Designing a nanobody against a Sphingomonadaceae RHS repeat protein

The target is an RHS repeat protein from Sphingomonadaceae, and the sequence used here may be just one domain of it. The site in question is built mostly from strands and the loops around them. The binder is a nanobody of 112 residues, numbered sequentially along the chain, like the target, and not by an antibody scheme.

Target sequence: MTDYEYASSHGGVTRVRGPAVGGVRPETRYSYGQYYAWTRAGSGSSFVRAATPVWLLSSERTCISSAMTSSGCAGGAADQVVTNYQYEAGNASRGSNLLLLGTAVTARNASGQTETLRTCYAYDDQGRRISETSPRANLSSCPS

Starting nanobody: EVQLVESGGGLVQAGGSLRLSCVASGILVSDSQMAWYRQPPGNERDWVATILFGFIYYADSVKGRFTVSRDNAKNTLYLQMNSLEPEDTATYYCWDLKSNIWGQGTLVTVSS

A model of the two together, with the target as the first chain:
Amino acid sequence: MTDYEYASSHGGVTRVRGPAVGGVRPETRYSYGQYYAWTRAGSGSSFVRAATPVWLLSSERTCISSAMTSSGCAGGAADQVVTNYQYEAGNASRGSNLLLLGTAVTARNASGQTETLRTCYAYDDQGRRISETSPRANLSSCPS
Amino acid sequence: EVQLVESGGGLVQAGGSLRLSCVASGILVSDSQMAWYRQPPGNERDWVATILFGFIYYADSVKGRFTVSRDNAKNTLYLQMNSLEPEDTATYYCWDLKSNIWGQGTLVTVSS
């Protein structure tokens, strides 16, 4: 049996709990943020922030082998896997259609140290995804 | 529809090696959180290893002896088992978290 919970403010799934395996129910928790698009202002070359934000998935959290509790994974921080989502940023000089630029997965590596692996996406001028990198540890963010 | 098919089990003497395969369909191994579990005779399933994205995790009882790998072109997850001990005798299963689908299992018997 799989259980789902949703945010009343925006309708996005916030929690998914799967059937138990070895007495532990695998669980993913989802967090959302409000993000603003930046669109061209009239006939000029500048951009304006949208008046109303969009709710977008900002992160996911799950546990490798232990149960998820209110304070995190029962196995501690070393058992946690966090995925963060990066969207196009905009400003008065740069538009943004809130395209997903990349994902970053942070977890304990084989040496026991926290590591972040990033996958980055590129898009054509119509917003179609045209490339995706292999996961890499050598980036602090994805290029826009 | 997700399907997982394990193979490579058999009888092996203590100290020996085996490589198990889990061929997947309906999912991409490269994009999945997958795990190996084992069920010793008369016991519950025990976690062996997990592969998630670019990360791999092992139970303490198998660290240094077992290695998980994958071949994305063949959509196959592997478990290389070295320095096998009689306590490793079990039916080995691969498992996909998102679909909650198990393979049929492959029996490994380690004789002393």
């Amino acid at each position: 049996m799989t259980d789902y919970e949703y945010a009343s403010s925006h309708g996005g799934v916030t929690r998914v709990r799967g059937p138990a395996v070895g007495g532990v129910r695998p669980e993913t928790r989802y967090s959302y943020g409000q993000y603003y698009a930046w669109t061209r202002a009239g006939s000029g070359s500048s951009f304006v922030r949208a008046a109303t934000p969009v709710w977008l998935l900002s992160s996911e959290r799950t546990c490798i082998s232990s149960a998820m509790t209110s304070s995190g994974c029962a196995g501690g921080a070393a058992d946690q896997v966090v995925t963060n989502y990066q969207y196009e940023a905009g400003n008065a000089s740069r538009g943004s259609n809130l395209l997903l630029l990349g994902t970053a997965v942070t977890a304990r590596n084989a040496s026991g140290q926290t590591e972040t692996l990033r996958t980055c996406y590129a898009y054509d001028d119509q917003g179609r995804r045209i490339s995706e990198t292999s996961p890499r540890a050598n980036l602090s963010s994805c290029p826009s | 529809e997700v399907q997982l098919v394990e193979s490579g089990g058999g009888l092996v003497q203590a100290g020996g090696s085996l490589r198990l395969s889990c061929v997947a369909s309906g999912i991409l191994v490269s994009d999945s959180q997958m795990a190996w579990y084992r069920q010793p005779p008369g016991n519950e399933r025990d976690w062996v290893a997990t592969i998630l994205f670019g990360f791999i995790y092992y139970a303490d009882s198998v660290k240094g002896r077992f290695t998980v790998s994958r071949d994305n072109a063949k959509n196959t997850l592997y478990l290389q088992m070295n320095s096998l001990e009689p306590e490793d005798t079990a039916t080995y299963y691969c498992w996909d978290l998102k679909s909650n689908i198990w393979g049929q299992g492959t029996l490994v018997t380690v004789s002393s």

On the target, the strands contribute E27, T28, T62, C63, V81, V105, A107, R108, N109, E115 and L117. Loops add P19, V21, G22, G23, P26, I64, S65 and P135, and A78 sits in a helix. Every structure and every change in binding described here comes from computation, with nothing measured at the bench.

The starting nanobody cannot be placed on the target with any certainty. Each variant carries one mutation and is compared with the working design, meaning the best sequence up to that point.

1. L97R, in CDR3 of the nanobody, is predicted to be advantageous. With leucine here there is no dependable complex to inspect. With arginine there is one, in which the new side chain hydrogen bonds to the backbone of target E27 and C63 and lies against T62. Arginine has a long reach and ends in a group rich in hydrogen bond donors, so it probably anchors the loop to strand backbone in a way that leucine cannot. R97 enters the working design.

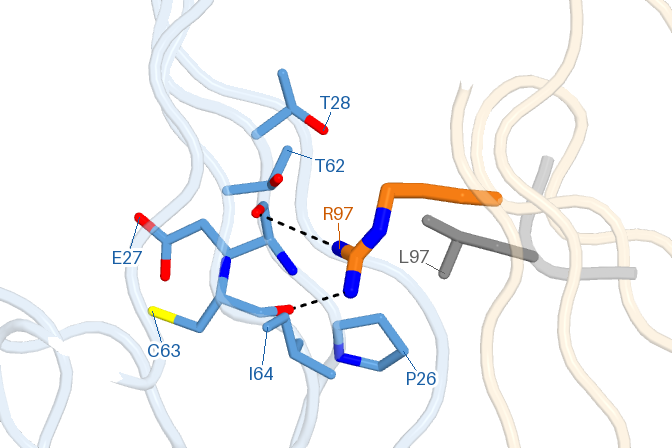
L97R, with the old side chain in gray, the new one in orange and target residues, including E27, T62 and C63, in blue. Each close-up shows one of several predicted models, with close polar atoms joined by dashes; the text counts only contacts that most of the models share.

2. With Y57F, in CDR2, predicted binding is improved. The tyrosine rests on target I64 and makes a hydrogen bond to the backbone of R108. Phenylalanine gives up that bond, keeps I64 and adds a contact with A107. The two side chains differ only by a hydroxyl, so the likely reading is that the ring settles better against these nonpolar neighbors without it. A hydrogen bond is not automatically a gain, since its partners must shed water to form it. F57 is kept.

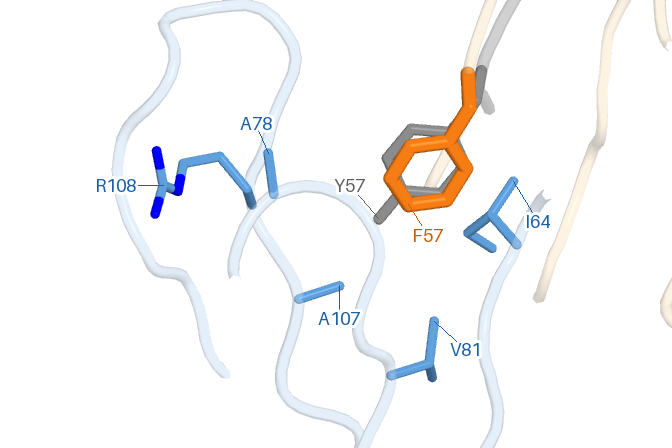
Y57F beside target I64, A107 and R108.

3. F53H, also in CDR2, is predicted to be tolerated, scarcely differing from the working design. F53 lies against target V105 and P135, whereas histidine reaches only V105. Nearby, the nanobody's F55 picks up a contact with target R108. Either that makes up for the loss or the P135 contact is worth little, and this variant cannot tell us which. With no advantage from the smaller, more polar ring, F53 stays.

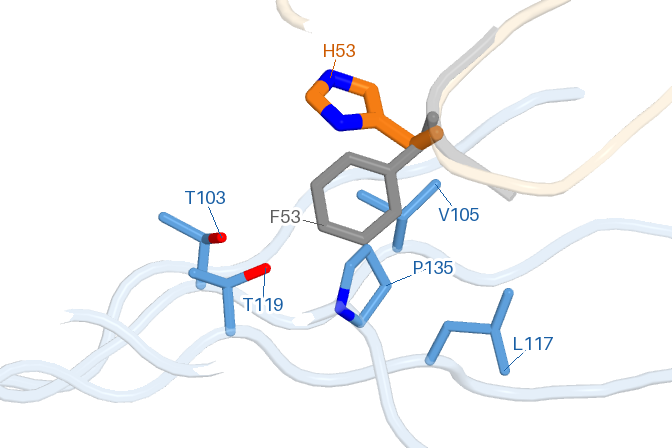
F53H and the target surface around V105 and P135.

4. F55H makes the same exchange two residues further along CDR2, and it is predicted to be severely damaging. F55 spreads across target V105, A107, N109, E115 and L117. With histidine in its place, the nanobody no longer settles into a reliable pose. The patch mixes aliphatic side chains with polar ones whose carbon stems can also support a ring, and an imidazole is presumably too small and too polar to cover it. The mutation is dropped.

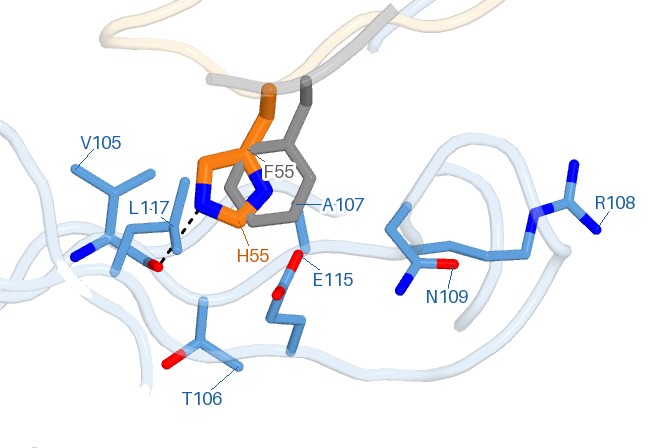
F55H among target V105, A107, N109, E115 and L117.

5. The CDR2 variant T50I is expected to be a weaker binder. Threonine and isoleucine both touch target I64, and the variant even gains contacts elsewhere, with nanobody F57 meeting V81 and R97 hydrogen bonding to T62. These contacts do not explain the decline. Isoleucine may be a little too bulky for the position, but that is a guess, and the working design retains T50.

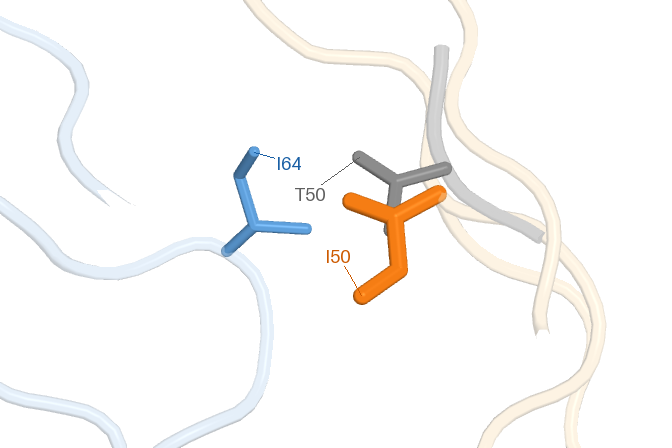
T50I next to target I64.

6. Q33R, in CDR1, outperforms the working design in silico. The glutamine only grazes target I64, while arginine forms hydrogen bonds with T62 and the backbone of C63. In the same model, nanobody R97 gains a hydrogen bond to target T28, and F53 makes contact with T119. The longer side chain seems to bring its donors within reach of the strand that R97 already approaches, turning a marginal position into a useful one. Its partners are uncharged, which points to hydrogen bonding more than charge pairing. R33 is carried forward.

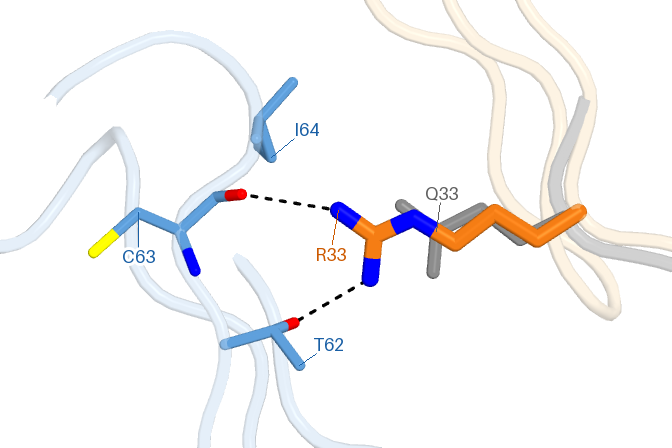
Q33R facing target T62, C63 and I64.

7. Predicted binding is sharply reduced by F57T in CDR2. The phenylalanine sits against target I64 and A107, and the threonine variant has no trustworthy placement on the target. A short, branched, partly polar side chain offers far less nonpolar surface and probably cannot span the gap that the ring fills. F57 remains.

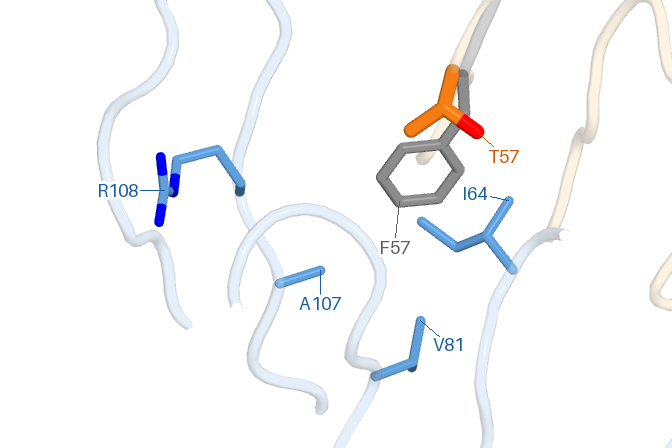
F57T, with the variant laid onto the earlier design's pose, near target I64, V81, A107 and R108.

8. G54A, between the CDR2 phenylalanines F53 and F55, is expected to give a stronger binder. Glycine and alanine each only brush target L117, and the variant actually loses the contacts of nanobody L52 with V81 and of F53 with T119. The contacts therefore offer no explanation for the gain. One possibility is that the methyl group restricts a flexible backbone and helps hold the neighboring rings in position. A54 joins the working design.

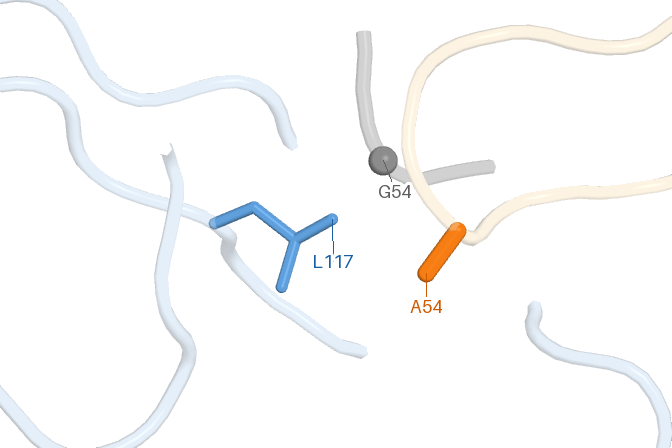
G54A alongside target L117.

9. F55W, in CDR2, leaves predicted binding essentially unchanged. By now F55 covers target V105, A107, R108, N109, E115 and L117. Tryptophan keeps V105, A107, E115 and L117, trades R108 and N109 for T106, and hydrogen bonds to E115, presumably through its indole NH. The patch appears to accept a larger aromatic ring, with the new interactions roughly balancing those given up. The working design keeps phenylalanine.

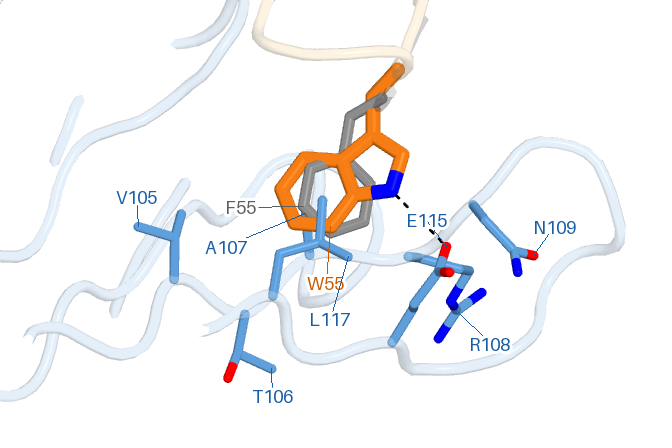
F55W over target V105, T106, A107, E115 and L117.

10. F57P underperforms badly in silico. In the working design, the steady partner of this CDR2 ring is target I64, and with proline the complex can no longer be modelled convincingly. Proline has little reach, lacks a backbone NH and constrains the chain, so it may distort this stretch of the nanobody. Since threonine also fares very poorly here, loss of the aromatic ring could be reason enough. Proline is not adopted.

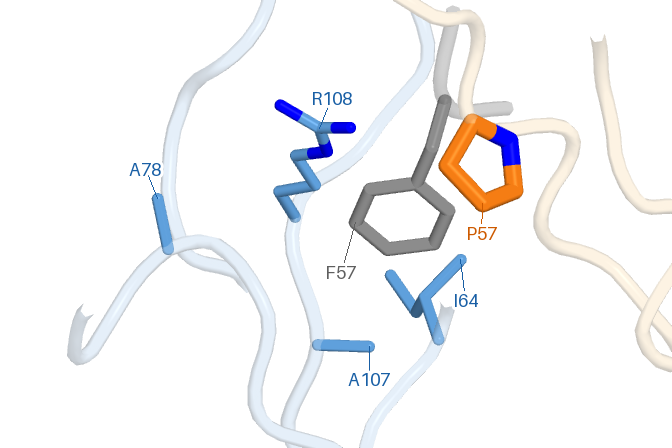
F57P in the vicinity of target I64, A78, A107 and R108.

11. The CDR2 mutation F55L is predicted to be damaging. Leucine holds on to target N109 and L117 but loses the ring's contacts with V105, A107, R108 and E115. Nanobody L52 regains its contact with V81, which is evidently not enough to compensate. Taken with histidine and tryptophan, this suggests that hydrophobic character preserves the pose, while a broad, flat face is needed to cover the whole patch. F55 is retained.

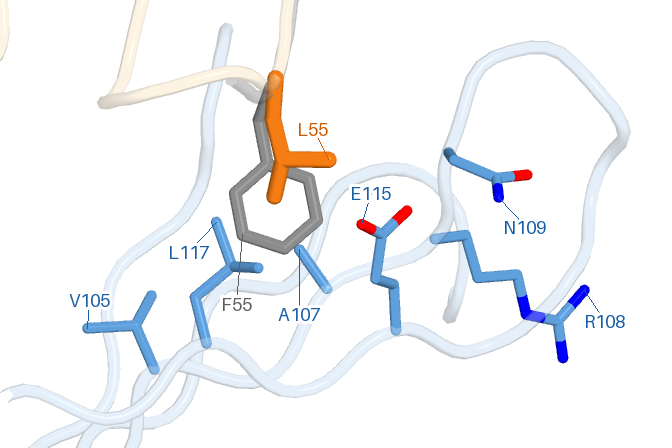
F55L with target V105, A107, R108, N109, E115 and L117.

12. A54F, in CDR2, is expected to make a much weaker binder. Where alanine just skims target L117, phenylalanine presses against both L117 and P135. The added contact looks attractive and does not itself account for so large a drop. P135 is also a partner of nanobody F53, so a further ring may crowd its neighbors or strain the loop. The position seems to suit a methyl group and not a bulky side chain, and A54 stays.

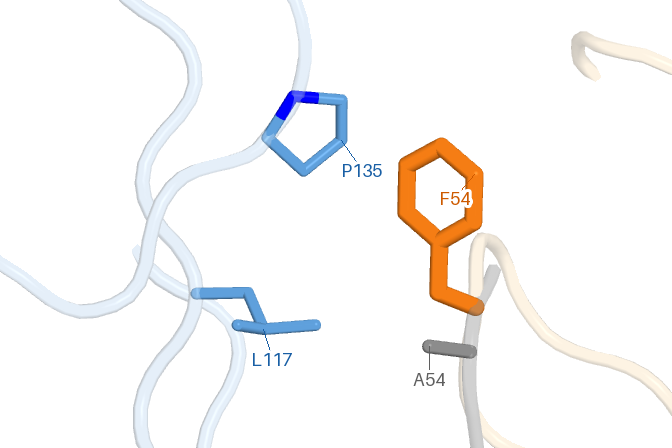
A54F against target L117 and P135.

13. With F57L, again in CDR2, predicted binding falls steeply. Phenylalanine leans on target I64, whereas the leucine variant finds no well-defined position on the target. Leucine is sizable and nonpolar, so hydrophobicity alone does not seem to suffice. Of the residues tried here, only tyrosine and phenylalanine support a defined complex, which implies that the flat shape and reach of the ring matter. F57 is left in place.

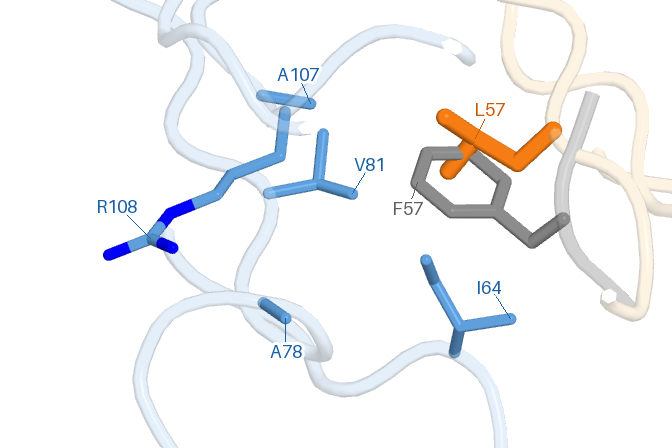
F57L near target I64, V81 and A107.

14. R97T, in CDR3, underperforms the working design in silico. At this stage R97 hydrogen bonds to target T28 and the backbone of E27, and lies along T62. Threonine makes no lasting contact with the target, and nanobody R33 also loses its hydrogen bond to T62. Threonine can form hydrogen bonds but is probably too short to make these, and the effect on R33 hints that the two arginines support each other's placement. R97 is kept.

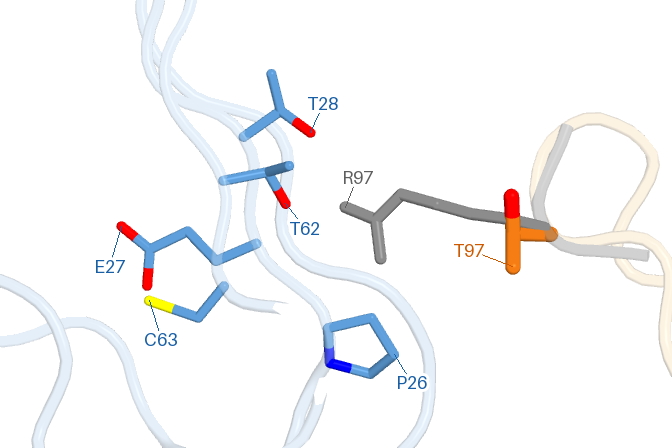
R97T opposite target E27, T28 and T62.

15. S32H, in CDR1, is predicted to be tolerated, with no clear gain or loss. Neither serine nor histidine makes persistent contact with the target. Although it is next to R33 in sequence, this position appears to lie outside the interface, and the working design keeps S32.

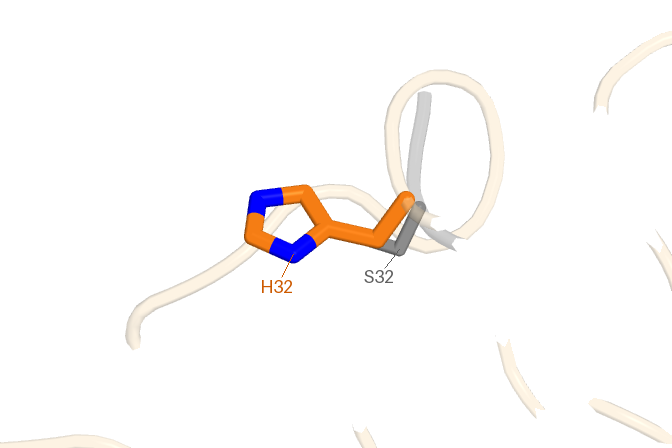
S32H, with no target residue close enough to be drawn.

The best design overall is Q33R/G54A/Y57F/L97R. It is predicted to bind far better than the starting nanobody, and its interface is modelled with confidence.

Final nanobody: EVQLVESGGGLVQAGGSLRLSCVASGILVSDSRMAWYRQPPGNERDWVATILFAFIFYADSVKGRFTVSRDNAKNTLYLQMNSLEPEDTATYYCWDRKSNIWGQGTLVTVSS

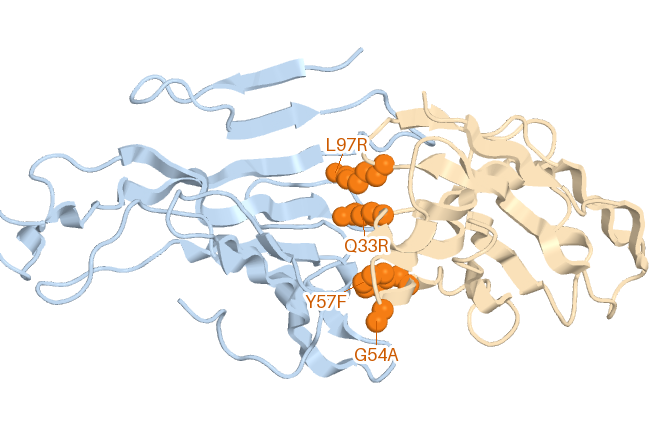
The whole final complex, with the target in pale blue, the nanobody in pale orange and the side chains that differ from the start as orange spheres.

For this target, the predictions favor a binder that combines long hydrogen bond donors with well-placed aromatic rings. Arginines at nanobody positions 33 and 97 serve the polar part of the site, R33 bonding to target T62 and the C63 backbone, and R97 to T28 and the E27 backbone. In CDR2, position 55 wants a large hydrophobic ring, phenylalanine or tryptophan, over the target surface from V105 to L117. Position 57 wants an aromatic ring against target I64, with phenylalanine preferred to tyrosine. Alanine is the best of the residues tried at 54, and threonine is preferred to isoleucine at 50. Position 53 accepts histidine as well as phenylalanine, and position 32 takes serine or histidine alike.

The rest of the modelled interface comes from residues that are never varied, so their preferences are untested. Nanobody framework residues Y37, R45 and W102 gather around target V21, E44 meets G22, and W47 covers I64 and S65, while W95 in CDR3 rests on P26.

The predictions argue against nonaromatic residues at 57, histidine or leucine at 55, a bulky ring at 54, and replacing the arginine at 97 with a shorter side chain. They also warn against judging a mutation by added contacts alone, since here the fit of a side chain appears to matter more than how much of the target it touches.